Target, the bacterial large ribosomal subunit protein bL21: MLAIIKTGGKQYKVKEGDKIKIEKIQGQEGDTVVFSEVLFVGDEKEAKVGTPMLAGVTVEGKVLSQEKDKKVWGIKHKPKKRYKVKFGHRQQITVVEITKIG

Starting design, a 92-residue minibinder: SEELWRVAREVFEEAYEEAEEPESRRAYGRFVALLRRGASEEEFKRALRQHRGVLDDLILFIIAKVFEAKMAGDPRVAEYIKQILKIVIAQQ

Predicted starting complex, target first:
Amino acid sequence: MLAIIKTGGKQYKVKEGDKIKIEKIQGQEGDTVVFSEVLFVGDEKEAKVGTPMLAGVTVEGKVLSQEKDKKVWGIKHKPKKRYKVKFGHRQQITVVEITKIG
Amino acid sequence: SEELWRVAREVFEEAYEEAEEPESRRAYGRFVALLRRGASEEEFKRALRQHRGVLDDLILFIIAKVFEAKMAGDPRVAEYIKQILKIVIAQQ
């Protein structure tokens, strides 16, 4: 079973057990976090698509760490937008393990 | 059903038209070619499995098409697209 969650303005495709790096959220290692903005939940048998969000569906995760992600940025090509995008920032991220979908 | 595979062809044709990454264009072009010539369901599934690296982006695209069909008031089309989505998810 997979889900698509939205957090920090970004979307993430997740399954139970996944460890993901997301935009920083509050919490300490071991804390349970709940993602309430769920766009999709499904597998090869069932597919539930939100309009835009699925009501009453959540995804739970466990905070694994809070990190400052030191990035030396290269230039991204975005052909559809016809320009280069350069990021040159330390990003604050939260590492979360997905523990429960739905 | 013939309608399911017609809808699949249309969805994959749109994905191909919008694809910019070379790997996606090669894979989606192959999927479109198979759908246009009426390849078997198993042949199509096998092609999807041979291109697992593009399936994450493809799944996101198909989900957006389900949403669009629902907002356009086409629940029958949305259900066909959901069946296609389940097929693609199964090949991951």

The site spans several target strands and nearby loops. Target I4, L39, F40 and V49 form a hydrophobic patch, bordered by Q11 and K13, by T51 and P52, and by the charged stretch from D43 to E46. The binder covers it with helices 4 and 5. All structures and shifts in binding described here are computed by a model that rates predicted interfaces; none is measured. Each mutant is made from, and compared with, the running best, initially the starting design.

## Mutant 1

Q: What does K70T, in binder helix 4, do?

A: Computed binding stays about level, and the change is not kept. K70 hydrogen-bonds to the backbone of target V49 and rests against T51, whereas the shorter threonine only grazes T51. Binder F67 moves from target T51 and P52 to L39 and V49, which may offset the loss.

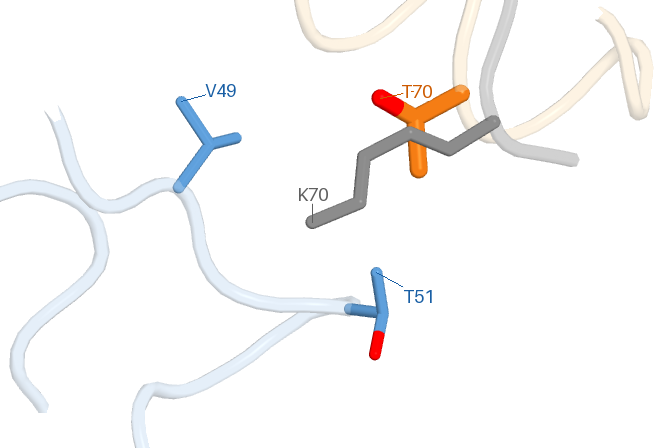
K70T beside target V49 and T51, with the old side chain gray, the new one orange and target residues blue. Dashes in these pictures mark polar contacts in a single prediction; the description keeps to bonds found in a majority of the models.

## Mutant 2

Q: How do I63K and K70M, both in helix 4, fare?

A: Predicted affinity decreases sharply, and the binder cannot be placed reliably. I63 normally sits on target I4 and F40, where burying a charge is probably costly. Methionine also cannot make the hydrogen bond of binder K70, so either change may contribute.

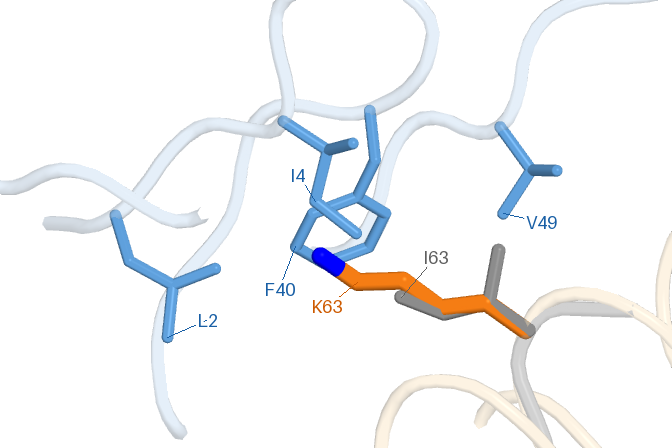
I63K laid onto the earlier design's pose, with target L2, I4, F40 and V49.

## Mutant 3

Q: What follows from I63L in helix 4 with A90Y in helix 5?

A: This mutant scores below the running best, with an uncertain pose. Leucine branches differently and may fit target I4 and F40 less well, or tyrosine may crowd target E44, where the small alanine sits.

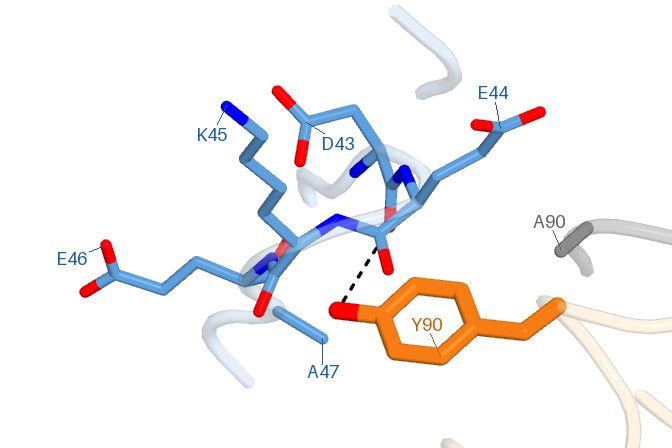
A90Y with target D43, E44, K45, E46 and A47.

## Mutant 4

Q: How does the loop change E20W perform alongside K70R?

A: Computed binding goes down, and no dependable pose emerges. Binder E20 has no lasting contact to lose. Arginine keeps the charge of K70, but its broader tip may suit the backbone of target V49 poorly. The two effects cannot be separated.

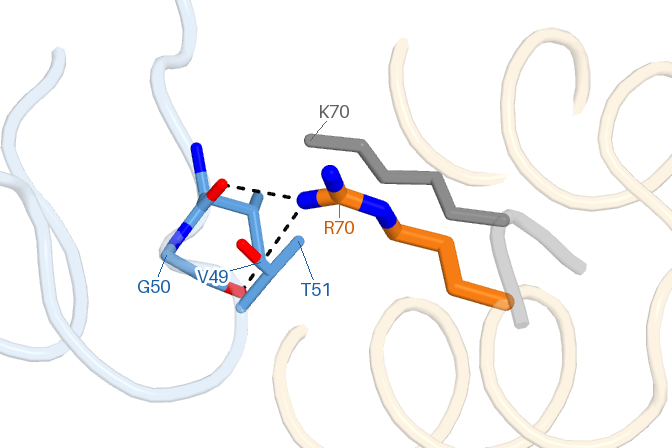
K70R with target V49, G50 and T51.

## Mutant 5

Q: What happens with Q92Y, at the binder's C-terminus?

A: The mutant is inferior by the score, and its placement is unresolved. Q92 only brushes target L2, K13 and K15, so the contacts do not explain the drop.

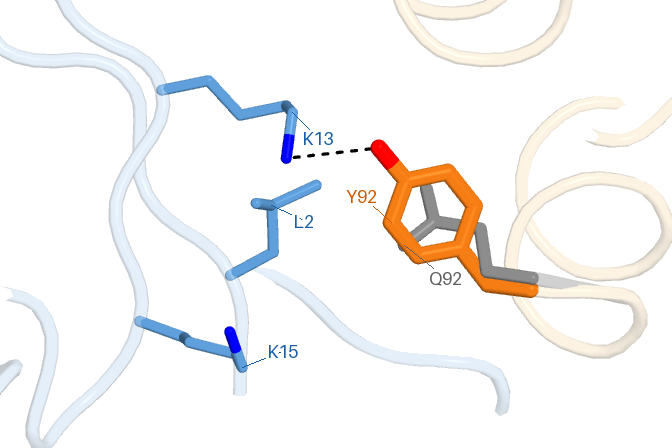
Q92Y with target L2, K13 and K15.

## Mutant 6

Q: What do M71Y in helix 4 and K86W in helix 5 do together?

A: Predicted affinity decreases, leaving no trustworthy pose. M71 touches target T51, while K86 lies along target E44, K45 and E46 and hydrogen-bonds to the K45 backbone. Losing a positive charge beside those glutamates is a plausible cost, as is the bulk of either ring system.

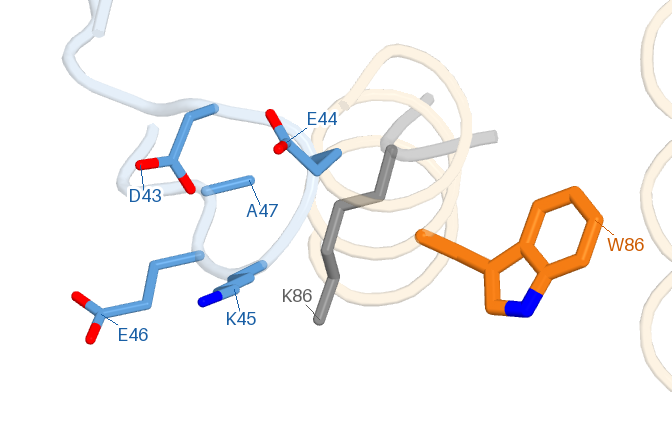
K86W laid onto the earlier design's pose, with target D43 through A47.

## Mutant 7

Q: Where do L60I and A64N, a turn apart in helix 4, leave the design?

A: Computed binding goes up, and both changes enter the running best. L60 leans on target I4, whereas I60 leans on Q11. A64 has no stable partner, but the amide of N64 hydrogen-bonds to that same Q11. Binder Q92 also gains a hydrogen bond to target K13. Engaging this polar edge may help, though neither change is tested alone.

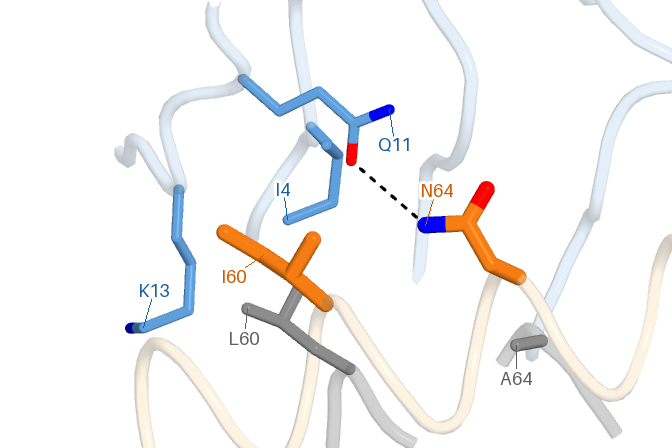
L60I and A64N with target I4, Q11 and K13.

## Mutant 8

Q: What comes of R26E in helix 2 with V66L and K70A in helix 4?

A: The trio scores below the running best. Position 26 makes no regular contact in either form, and L66 still meets target V49. A70 loses the hydrogen bond to the V49 backbone, while binder F67 leaves target T51 and binder K82 releases target A47. Together these losses may account for the decline.

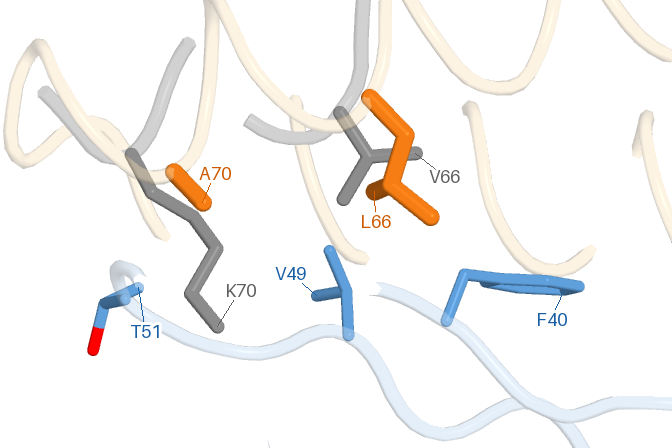
K70A and V66L with target F40, V49 and T51.

## Mutant 9

Q: How does I59L, in helix 4, compare?

A: Predicted affinity is essentially unchanged, so I59 stays. Isoleucine rests against target K13, which leucine scarcely reaches, and the hydrogen bond from binder Q92 to K13 disappears. Both contacts therefore seem to matter little.

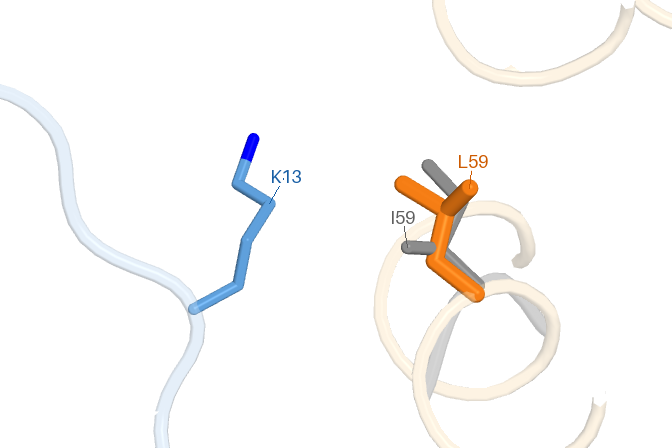
I59L with target K13.

## Mutant 10

Q: What is the effect of N64R?

A: It scores about even with the running best, which keeps N64. Arginine gives up the hydrogen bond to target Q11 and finds no steady replacement. This suggests that the bond is not the main source of the gain in mutant 7.

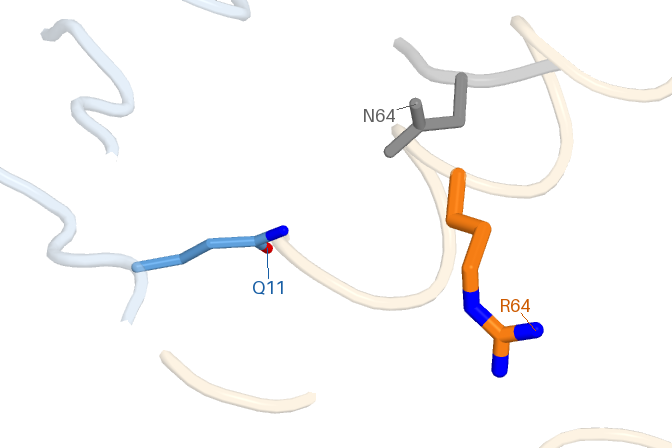
N64R with target Q11.

## Mutant 11

Q: How does the design respond to I60W with I63S?

A: Computed binding goes down steeply, and the model finds no convincing pose. Tryptophan may be too large for the space beside target Q11, while the small, polar serine would cover target I4 and F40 poorly. Either could be responsible.

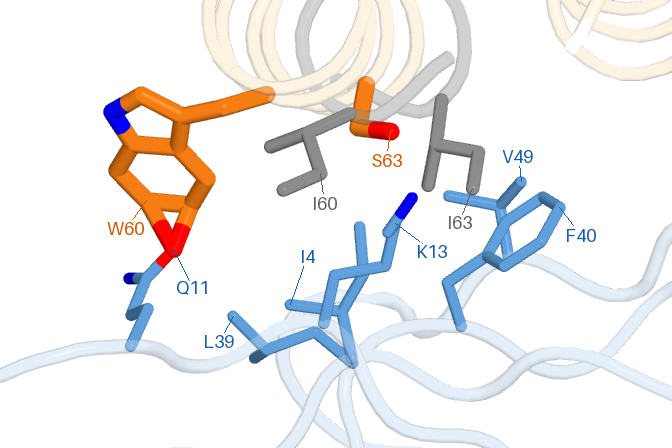
I60W and I63S with target I4, Q11, K13, L39, F40 and V49.

## Mutant 12

Q: What about D56E in helix 4 with I89L in helix 5?

A: By the score, the pair is inferior, and its docking is uncertain. D56 forms a salt bridge with target K13, and I89 nestles against target F40, D43 and E44. Both changes preserve chemical character, so length or branching probably matters at one or both positions.

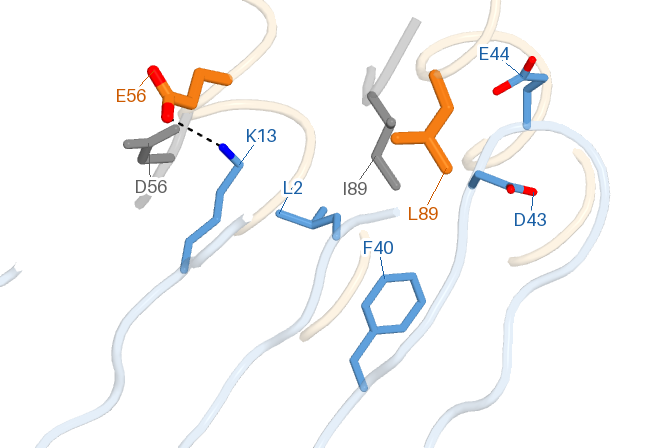
I89L and D56E with target L2, K13, F40, D43 and E44.

## Mutant 13

Q: What results from I60H and F67K in helix 4 plus K82I in helix 5?

A: Predicted affinity decreases. H60 keeps target Q11 and adds I4, but K67 retains only T51 where the ring also covers target P52. I82 cannot make lysine's hydrogen bond to the backbone of target A47. The losses at 67 and 82 are plausible causes, though no change is isolated.

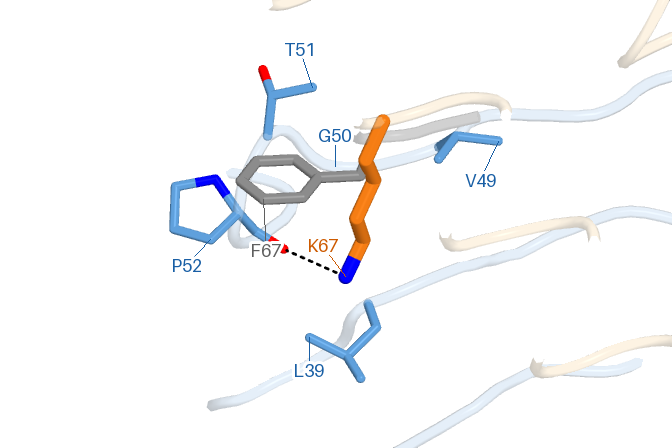
F67K with target L39, V49, G50, T51 and P52.

## Mutant 14

Q: What does I63V do?

A: Predicted affinity increases greatly, and V63 joins the running best. Valine meets target I4 and F40 just as isoleucine does, and binder I60 now also reaches target K13. One carbon smaller but still hydrophobic and beta-branched, valine may let helix 4 settle more snugly. That reading also fits the poorer mutants carrying lysine, leucine or serine here, although each has a second change.

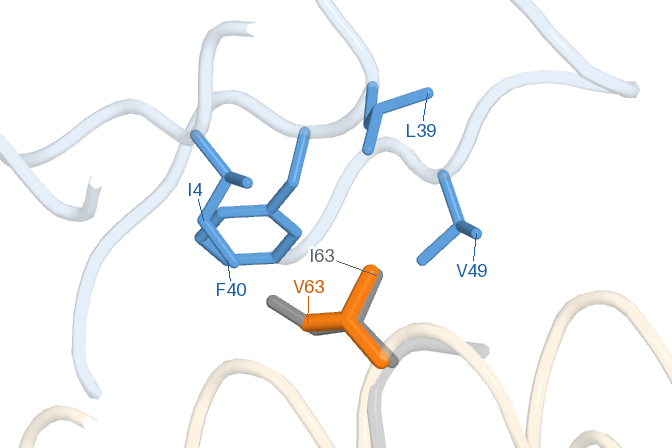
I63V with target I4, L39, F40 and V49.

## Mutant 15

Q: How do L85K and K86R, neighbours in helix 5, turn out?

A: The mutant scores far below the running best, and the binder shifts. L85 covers target F40, but K85 turns to target E44, E46 and the K45 backbone, taking over the role of K86, while R86 holds no consistent contact. Binder I84 moves onto F40, and binder K82 loses target A47. The rearrangement suggests that a charge is poorly tolerated against F40.

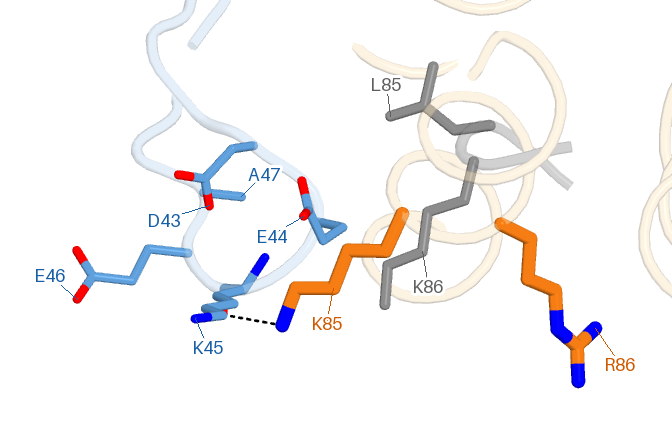
L85K and K86R with target D43 through A47, the old binder laid onto the new pose.

## Mutant 16

Q: What happens with F67I and K70Q in helix 4 plus P75A in helix 5?

A: This mutant is superior by the score, and all three changes are kept. Where F67 lies on target T51 and P52, I67 meets L39, V49 and P52, a more hydrophobic set. Q70 keeps lysine's contacts and adds a hydrogen bond to the backbone of target G50. Binder M71 picks up target T51 and P52, and binder K82 trades target A47 for V49. Position 75 has no stable contact either way, though alanine may steady the helix. The credit cannot be divided.

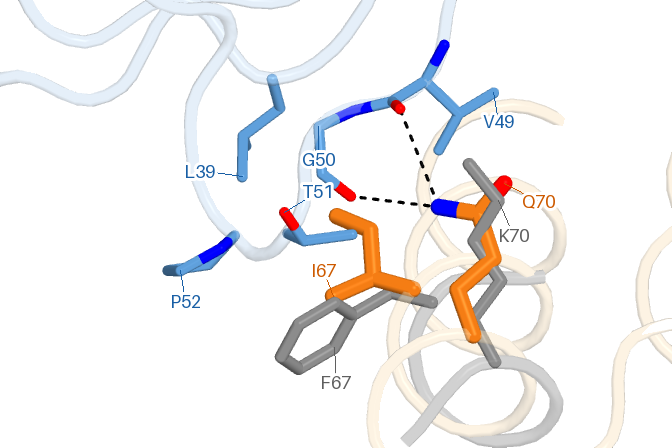
F67I and K70Q with target L39, V49, G50, T51 and P52.

## The final design

The overall best is mutant 16, which carries L60I, I63V, A64N, F67I, K70Q and P75A. It scores far above the start, and its interface is predicted with confidence.

Final sequence: SEELWRVAREVFEEAYEEAEEPESRRAYGRFVALLRRGASEEEFKRALRQHRGVLDDLIIFIVNKVIEAQMAGDARVAEYIKQILKIVIAQQ

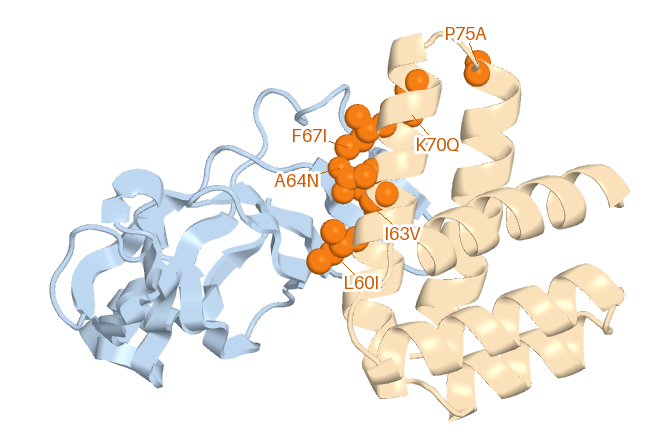
The whole final complex, with the target pale blue, the binder pale orange and side chains that differ from the start as orange spheres.

The predictions favor modestly sized aliphatic side chains over the target's hydrophobic patch: binder V63 on I4 and F40, V66 and I67 around V49, and L85 and I89 on F40. Valine at 63 has the clearest support, since that change is tested alone.

Around this core, they favor binder I60 against target I4 and Q11 through K13, an acidic D56 facing target K13, and a basic K86 along target E44 to E46. At the target's G50 loop, the binder's Q70 amide bonds to the backbone while M71 covers T51 and P52. Binder positions 59 and 64 look more forgiving, each tolerating one substitution.

The predictions disfavor charged or small polar residues at 63 and a charge at 85 most strongly. Mutants with large aromatics at 60, 71, 86, 90 or 92 also score lower, as does the conservative pair D56E and I89L. Apart from Q92Y, these cautions rest on combined changes and remain inferences about any single position.